# Fitting a minibinder to a CtsR family regulator

Our starting design was a helical minibinder of 87 residues, resting its third and fourth helices against a mostly helical surface of a CtsR family transcriptional regulator from Lactobacillales. Nothing was measured at the bench: the structures and the effects on binding were all computed.

Here is the target: MANLSDDIERYIKAYLQGMDEVELRRNEIASQFDCVPSQINYVINTRFTIPKGYVVESKRGGSGYIRISKLQIQDEGDLLDLLKAQILREMTPNQTRQYLVDLQRHGLLTKRETQLLLLVLTSPAISEDHDGNLWRSEMLREIIDQLRVLWD

And here is the starting binder: GIEELIERVENYDGDDEEAKEILAFAKEILEAYLEDPNVDPEEFPTAYIKDLQNQLMMVAIDTDDDELIELIYEVSNVLEEILQSRQ

Predicted complex (target, then binder):
Amino acid sequence: MANLSDDIERYIKAYLQGMDEVELRRNEIASQFDCVPSQINYVINTRFTIPKGYVVESKRGGSGYIRISKLQIQDEGDLLDLLKAQILREMTPNQTRQYLVDLQRHGLLTKRETQLLLLVLTSPAISEDHDGNLWRSEMLREIIDQLRVLWD
Amino acid sequence: GIEELIERVENYDGDDEEAKEILAFAKEILEAYLEDPNVDPEEFPTAYIKDLQNQLMMVAIDTDDDELIELIYEVSNVLEEILQSRQ
């Protein structure tokens, strides 16, 4: 039996199949699937991401709409800009691991490069507090900047 | 929820035997979390959970199976919730 998250994902993808962009309201989707709006947020945040080819815009202030667009990347510089923008101010080891794997999925890192960076950036030698999280964020930004230079 | 995630781990039927083994170890922790969100540190030490997260990510690096990668992310996020609760 398919789970609710898969049903919601399939529903949204069906809307996008003939369009580059769709605007949805959390309340309307939640009512259709008889679920809470937080479950819609979970699906959006895990299934509609830049690595999977989507950009999500979320607006507050009354209506709570979600706008999901298919990502059209014209060159690697645009991709690097979008990926750099996704680096949070603080990056936990768990967030850093997933970000590195996503860079590999985009072809920006080889498997060996990903493994080495993962070992360094999530090393136990680096604190897991606020300062360590800031450091990981800065290192990821530097990695993106260096990838841009190396591709030129 | 977590019950649905445990079911997805159980039903993983891909060809990656290493992934199946690592996911089985993670499933034990997910099942403990389902029974009691305060997962016993003596049964599942912090270092063990962190090592398992690293092993999961090594599998994610080696595979081209996007569905497996997403499953690994979801499992790792629950493991992270357990670790955060211990701080």

Let's walk along the interface. On binder helix 3, Lys50 formed a salt bridge with target Glu128, while Met57 and Met58 lay against target Arg97 and Gln115, respectively. The binder's Ile61 sat among target Gln104, Lys111, Thr114 and Gln115.

On binder helix 4, Asp66, Ile69 and Glu70 gathered around target Arg105. Further along, Tyr73 lay across target Gln98, Val101 and Asp102, and the binder's Ser76, Asn77 and Glu80 met target Asn94.

Every mutation was made in the binder. Each design was built on, and compared with, the best one so far, which I'll call the reference.

## 1. Y73F and N77A

Predicted engagement of the target waned sharply with Y73F and N77A. On helix 4, Tyr73 had hydrogen-bonded to target Asp102 and the backbone of target Gln98, and Asn77 to target Asn94 and Gln98. Without the hydroxyl and the amide, the binder found no reliable placement. Those polar groups probably mattered, though we can't divide the blame.

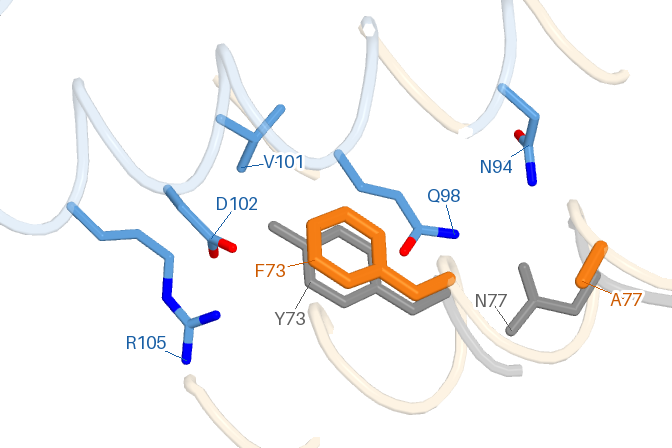
Y73F and N77A near target Asn94, Gln98 and Asp102, with old side chains gray, new ones orange and target residues blue. Only one of the repeated predictions is pictured each time, with dashes for its possible hydrogen bonds; the discussion ignores those that don't recur across predictions.

## 2. E74F

It seemed from the prediction that E74F was unfavorable to binding. This helix 4 position traded a hydrogen bond to target Tyr42 for packing against target Thr46, and the binder's Glu70 lost its salt bridge to target Arg105. The ring apparently did not repay those polar losses.

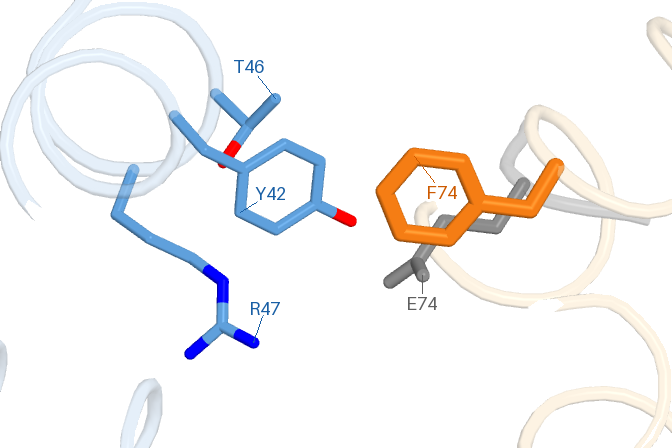
E74F beside target Tyr42, Thr46 and Arg47.

## 3. I61Y

In silico, I61Y lowered affinity by a wide margin. Ile61 had nestled among target Gln104, Lys111, Thr114 and Gln115, but with tyrosine no trustworthy complex emerged. The likely reading is that the ring was too large for that niche. The starting design remained the reference.

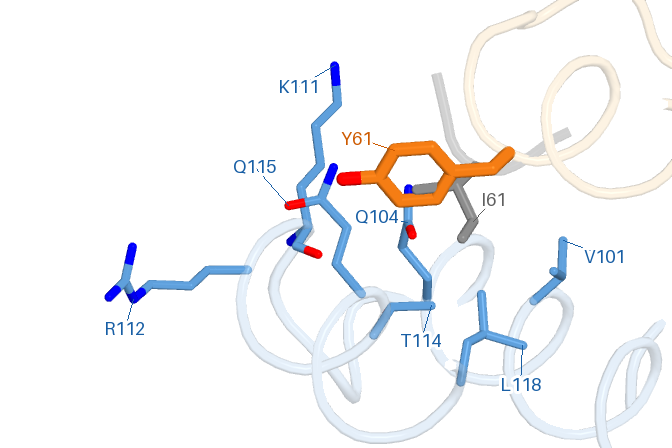
I61Y among target Gln104, Lys111, Thr114 and Gln115.

## 4. Q53L and I61V

With Q53L and I61V, the interface was predicted to bind better, and this design became the reference. On helix 3, Val61 kept the backbone hydrogen bond to target Gln104 and still leaned on target Lys111 and Gln115, though no longer on Gln104 or Thr114. Position 53 had grazed target Asn94 and Arg97, and now brushed only the former. The binder's Ser76 lost its hydrogen bond to target Asn94, so the contacts don't explain the gain.

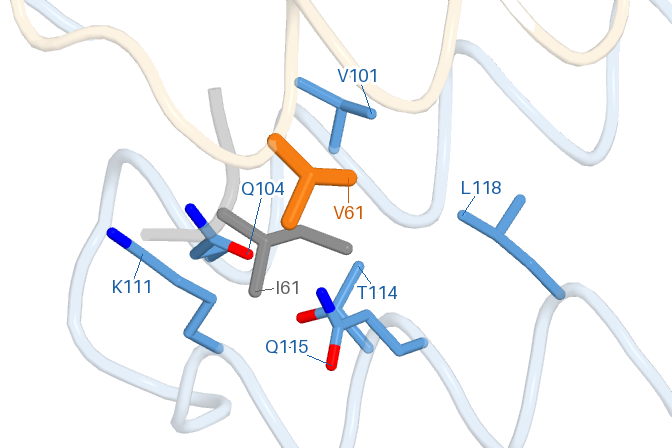
I61V with target Gln104, Lys111, Thr114 and Gln115.

## 5. E70D and E80P

The bottom line on E70D and E80P was essentially unchanged predicted binding, so neither was kept. On helix 4, Asp70 retained the salt bridge to target Arg105 and added one to target Lys52. Pro80 touched target Asn94, as the glutamate had. Proline tends to strain helices, so a gain and a cost may have cancelled, or both mutations may have done little.

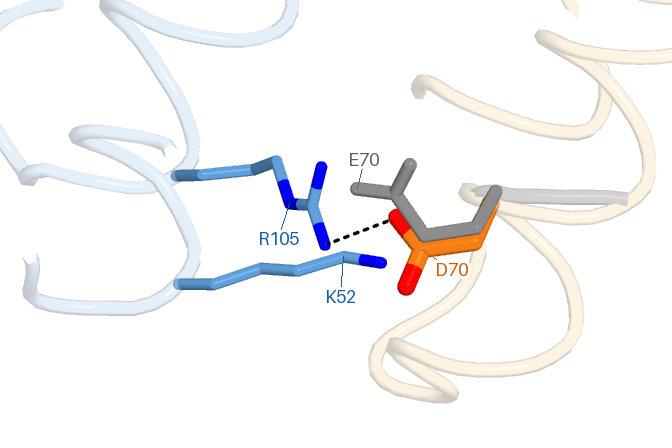
E70D with target Lys52 and Arg105, the old binder laid onto the new pose.

## 6. R8K

According to the structural model, R8K left binding about where it was. Over on helix 1, Arg8 had rested against target Tyr42, whereas the lysine sat near target Arg47, positive charge beside positive charge. Neither arrangement appeared to count for much, and the reference stood.

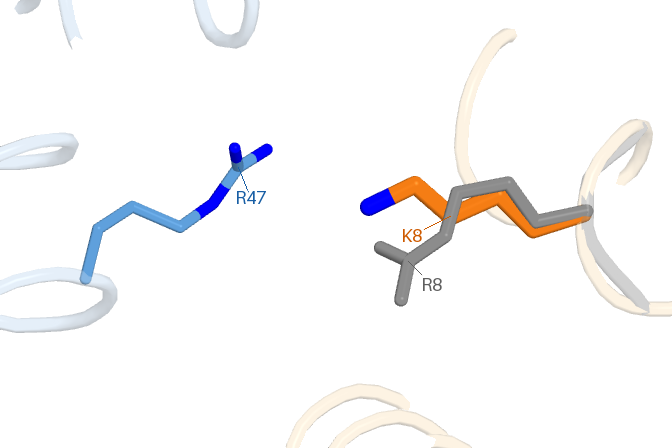
R8K near target Arg47, with the old binder superimposed on the new pose.

## 7. M58F and E80L

With M58F and E80L, computed engagement of the target fell steeply. Met58 on helix 3 had only skimmed target Leu118, and Glu80 on helix 4 had lain against target Asn94. The mutant could not be placed with confidence. A rigid ring may have crowded the first site, or leucine may have suited the polar second site poorly.

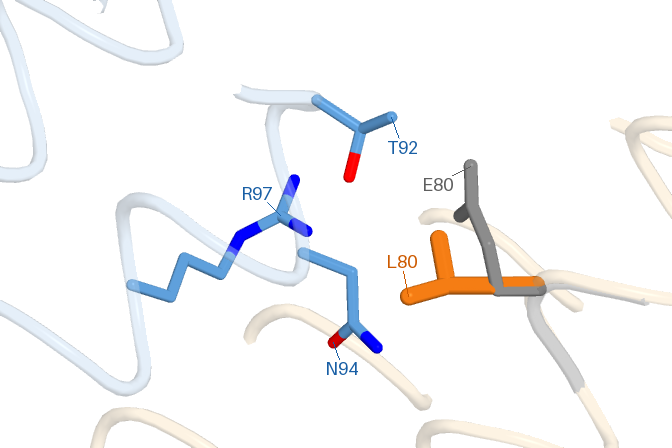
E80L near target Thr92, Asn94 and Arg97, with the variant laid onto the earlier design's pose.

## 8. P41D and E70D

Placed in the reference, P41D and E70D seemed favorable to predicted binding, and both were carried forward. Where Glu70 had paired with target Arg105 alone, Asp70 again reached target Lys52 too, an acid between two bases. Position 41, in a loop, made no lasting target contact before or after. It's tempting to credit Asp70, but design 5 had it without a gain, and the loop mutation could have acted indirectly.

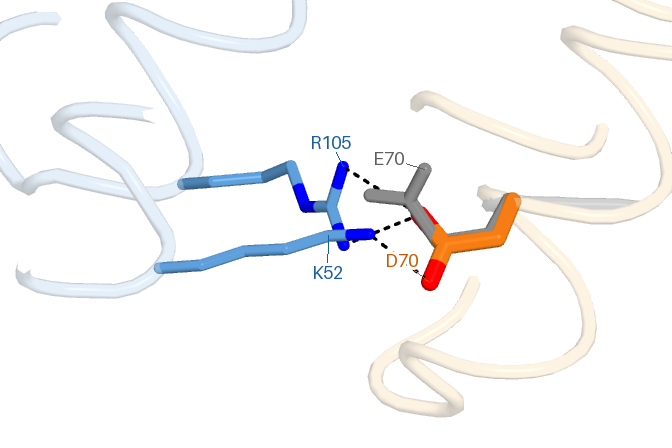
E70D beside target Lys52 and Arg105, with the old binder overlaid on the new pose.

## 9. D66E and I69L

In silico, D66E and I69L cut affinity heavily. Both helix 4 positions kept their roles, Glu66 forming a salt bridge with target Arg105 and Leu69 lying against it. But notice the neighbor: the binder's Asp70 lost its bridge to that arginine. Even conservative changes in length and branching may have upset this cluster.

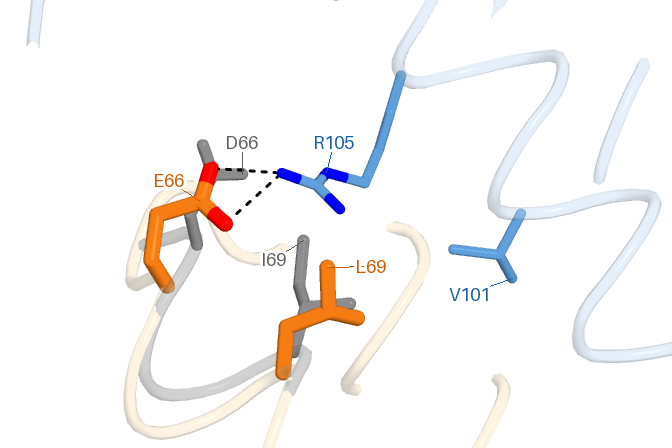
D66E and I69L with target Val101 and Arg105.

## 10. L30F and I69K

For the design with L30F and I69K, the modelled interface bound far worse. Lys69 still lay against target Arg105, but brought a positive charge where isoleucine had none. The binder's Val61 lost its backbone hydrogen bond to target Gln104, although its Asp64 gained a salt bridge to target Lys111. Repulsion is plausible, but so is a disturbed fold from Phe30 on helix 2, which, like the leucine, had no consistent target contact.

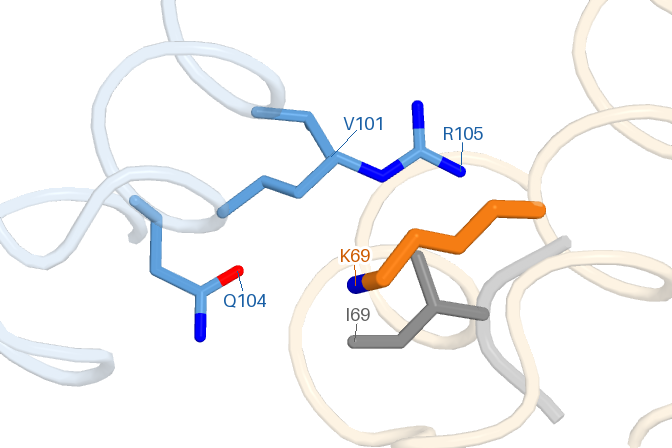
I69K near target Val101, Gln104 and Arg105.

## 11. V61L and S76Y

For V61L and S76Y, the bottom line was much poorer predicted binding. Val61 had fitted against target Lys111 and Gln115, while Ser76 had only brushed target Asn94 and Gln98. With both enlarged, no convincing bound arrangement appeared. Either site may have run out of room.

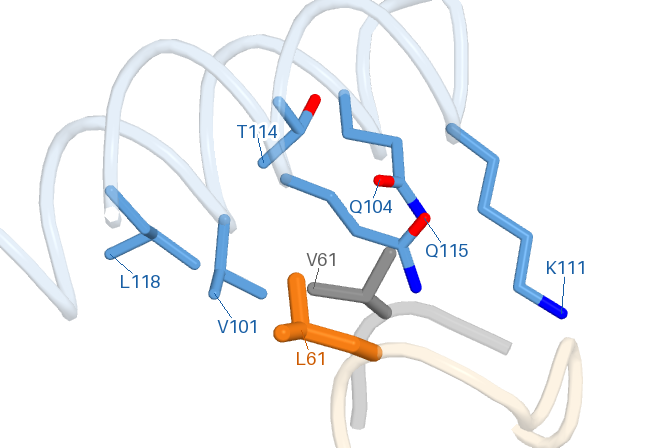
V61L among target Gln104, Lys111, Thr114 and Gln115.

## 12. D66Q and I69E

According to the model, D66Q and I69E greatly decreased binding. The first removed the charge that had paired with target Arg105, and the second put a carboxylate where isoleucine had supported that arginine. The binder's position became uncertain, which suggests that an acid somewhere nearby was no substitute for the original arrangement.

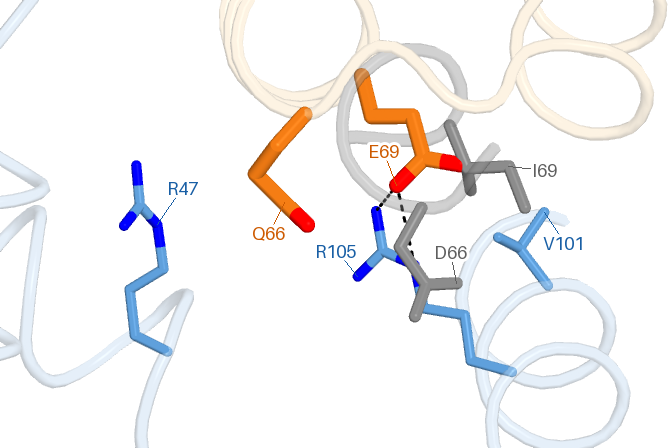
D66Q and I69E with target Arg47, Val101 and Arg105.

## 13. Y73M

Predicted engagement of the target weakened with Y73M. Methionine preserved the packing against target Gln98 and Val101, and a backbone hydrogen bond to that glutamine, but gave up both the packing and the hydrogen bond with target Asp102. A flexible, nonpolar chain apparently did only part of tyrosine's job.

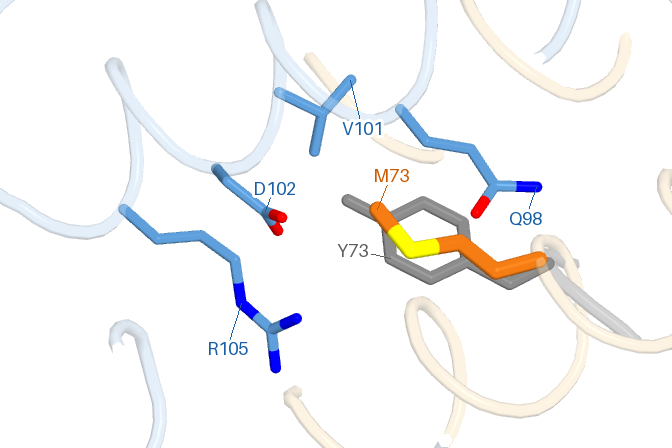
Y73M against target Gln98, Val101 and Asp102.

## 14. D66L and S76A

D66L and S76A appeared strongly unfavorable to computed binding. Leu66 hardly reached target Arg105, the aspartate's former partner, while Ala76 skimmed target Asn94 and Gln98 as serine had. The binder shifted, losing the Asp70 bridge to target Arg105 and the Tyr73 packing against target Asp102. The missing charge looks the likelier cause, though it wasn't tested alone.

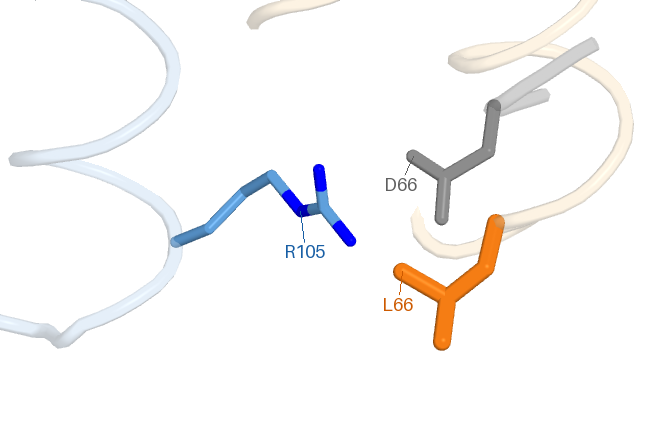
D66L beside target Arg105.

## 15. M57F

In silico, M57F raised affinity, and this design took over as the reference. On helix 3, methionine had touched target Arg97, Val101 and Leu118; phenylalanine covered target Arg97, Gln98 and Val101. Nearby, the binder's Leu53 settled against target Arg97, its Val61 reached target Thr114, and its Ser76 gained a backbone hydrogen bond to target Asn94. The flat ring probably suited a surface made of valine and the hydrocarbon stems of arginine and glutamine.

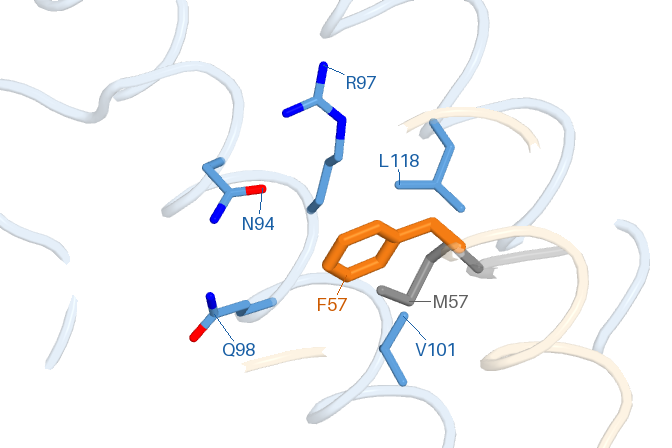
M57F with target Arg97, Gln98, Val101 and Leu118.

## 16. F57Q and D70E

With F57Q and D70E, the interface was expected to bind much worse. Gln57 touched target Arg97 and Leu118 but left target Gln98 and Val101, and Glu70 bridged to target Arg105 without reaching Lys52. The binder's Leu53 and Met58 lost packing too. Both mutations removed contacts, so both may have contributed.

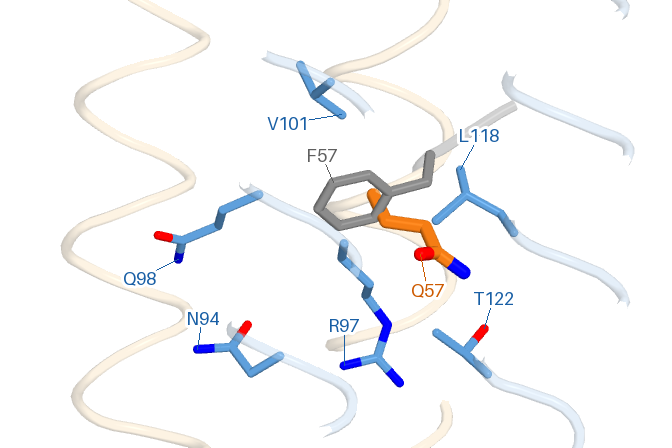
F57Q near target Arg97, Gln98, Val101 and Leu118.

## 17. S76M and N77D

The predicted bottom line on S76M and N77D was far poorer binding. In the reference, Ser76 and Asn77 each hydrogen-bonded to target Asn94 and Gln98; the mutant had no dependable binding mode. Methionine adds bulk without a hydroxyl, and aspartate cannot donate hydrogen bonds as asparagine does, so either could have broken this network.

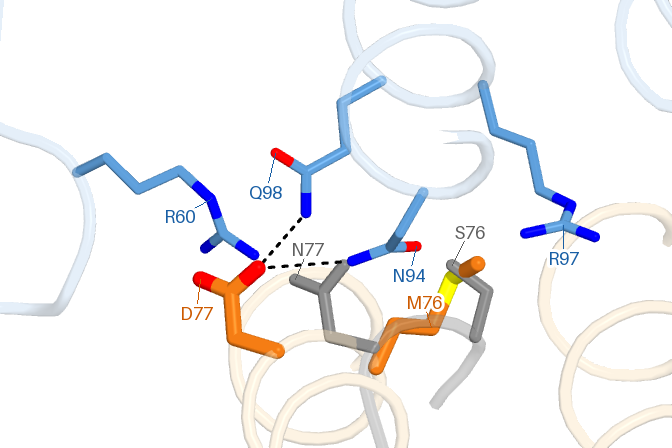
S76M and N77D with target Asn94, Arg97 and Gln98.

## 18. V61D

In the model, V61D decreased binding severely. Valine had been tucked against target Lys111, Thr114 and Gln115, and with aspartate no credible complex formed. You might have expected the lysine to welcome an acid, but partly burying a charge probably cost more than any pairing could return.

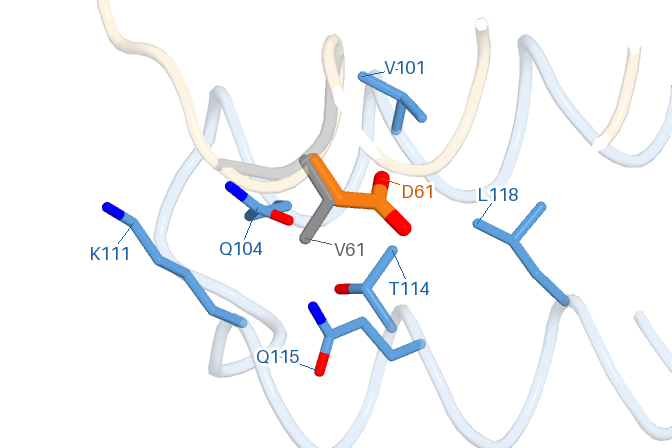
V61D among target Gln104, Lys111, Thr114 and Gln115, with the variant overlaid on the earlier design's pose.

## 19. F57L and S76Q

Modelled engagement of the target waned with F57L and S76Q, and the reference held. Leu57 touched target Arg97 and Leu118, giving up the ring's contacts with target Gln98 and Val101. Gln76 hydrogen-bonded to target Gln98 but no longer to Asn94, and the binder's Leu53 and Met58 lost packing. Hydrophobicity alone may not have been enough at position 57, although the second mutation clouds that reading.

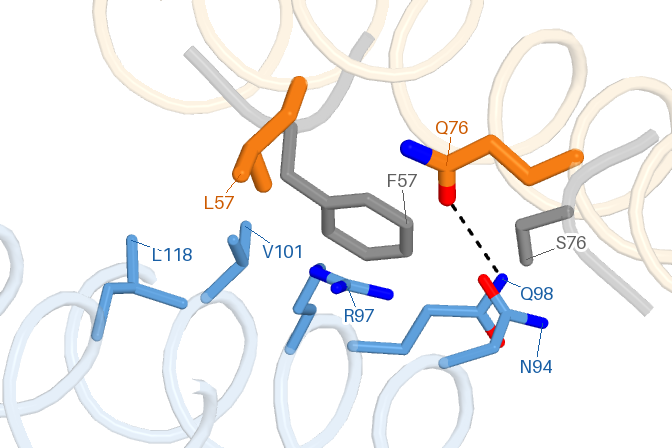
F57L and S76Q with target Asn94, Arg97, Gln98, Val101 and Leu118.

## The final design and what this target wants

The best overall was design 15, which carried P41D, Q53L, M57F, I61V and E70D. It was predicted to bind far better than the starting design, through a confidently modelled interface.

Here is its sequence: GIEELIERVENYDGDDEEAKEILAFAKEILEAYLEDPNVDDEEFPTAYIKDLLNQLFMVAVDTDDDELIDLIYEVSNVLEEILQSRQ

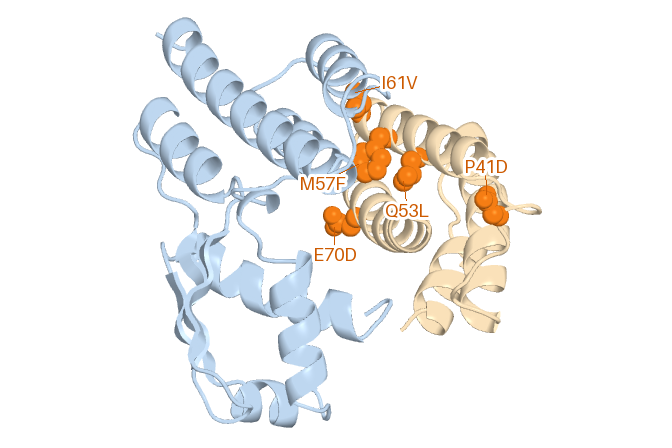
The whole final complex, with the target pale blue, the binder pale orange and the side chains that differ from the start as orange spheres.

So what did the predictions favor? On binder helix 3, they favored nonpolar side chains of a particular shape. Phenylalanine at 57, spread over target Arg97, Gln98 and Val101, gave the only gain traceable to a single mutation. Position 61 suited a compact, beta-branched residue against target Lys111 and Gln115, either valine or the original isoleucine.

On binder helix 4, they favored Asp66, Ile69 and Asp70 around target Arg105, with Asp70 also reaching target Lys52. They favored tyrosine at 73, which could both pack and hydrogen-bond to target Asp102, and small, neutral polar residues, Ser76 and Asn77, facing target Asn94 and Gln98.

The predictions argued against a large ring or an acid at binder position 61, methionine at 73 and phenylalanine at 74. They also discouraged altering the binder's Asp66 and Ile69 or enlarging its Ser76, although that evidence came from paired mutations and is less certain for any one residue.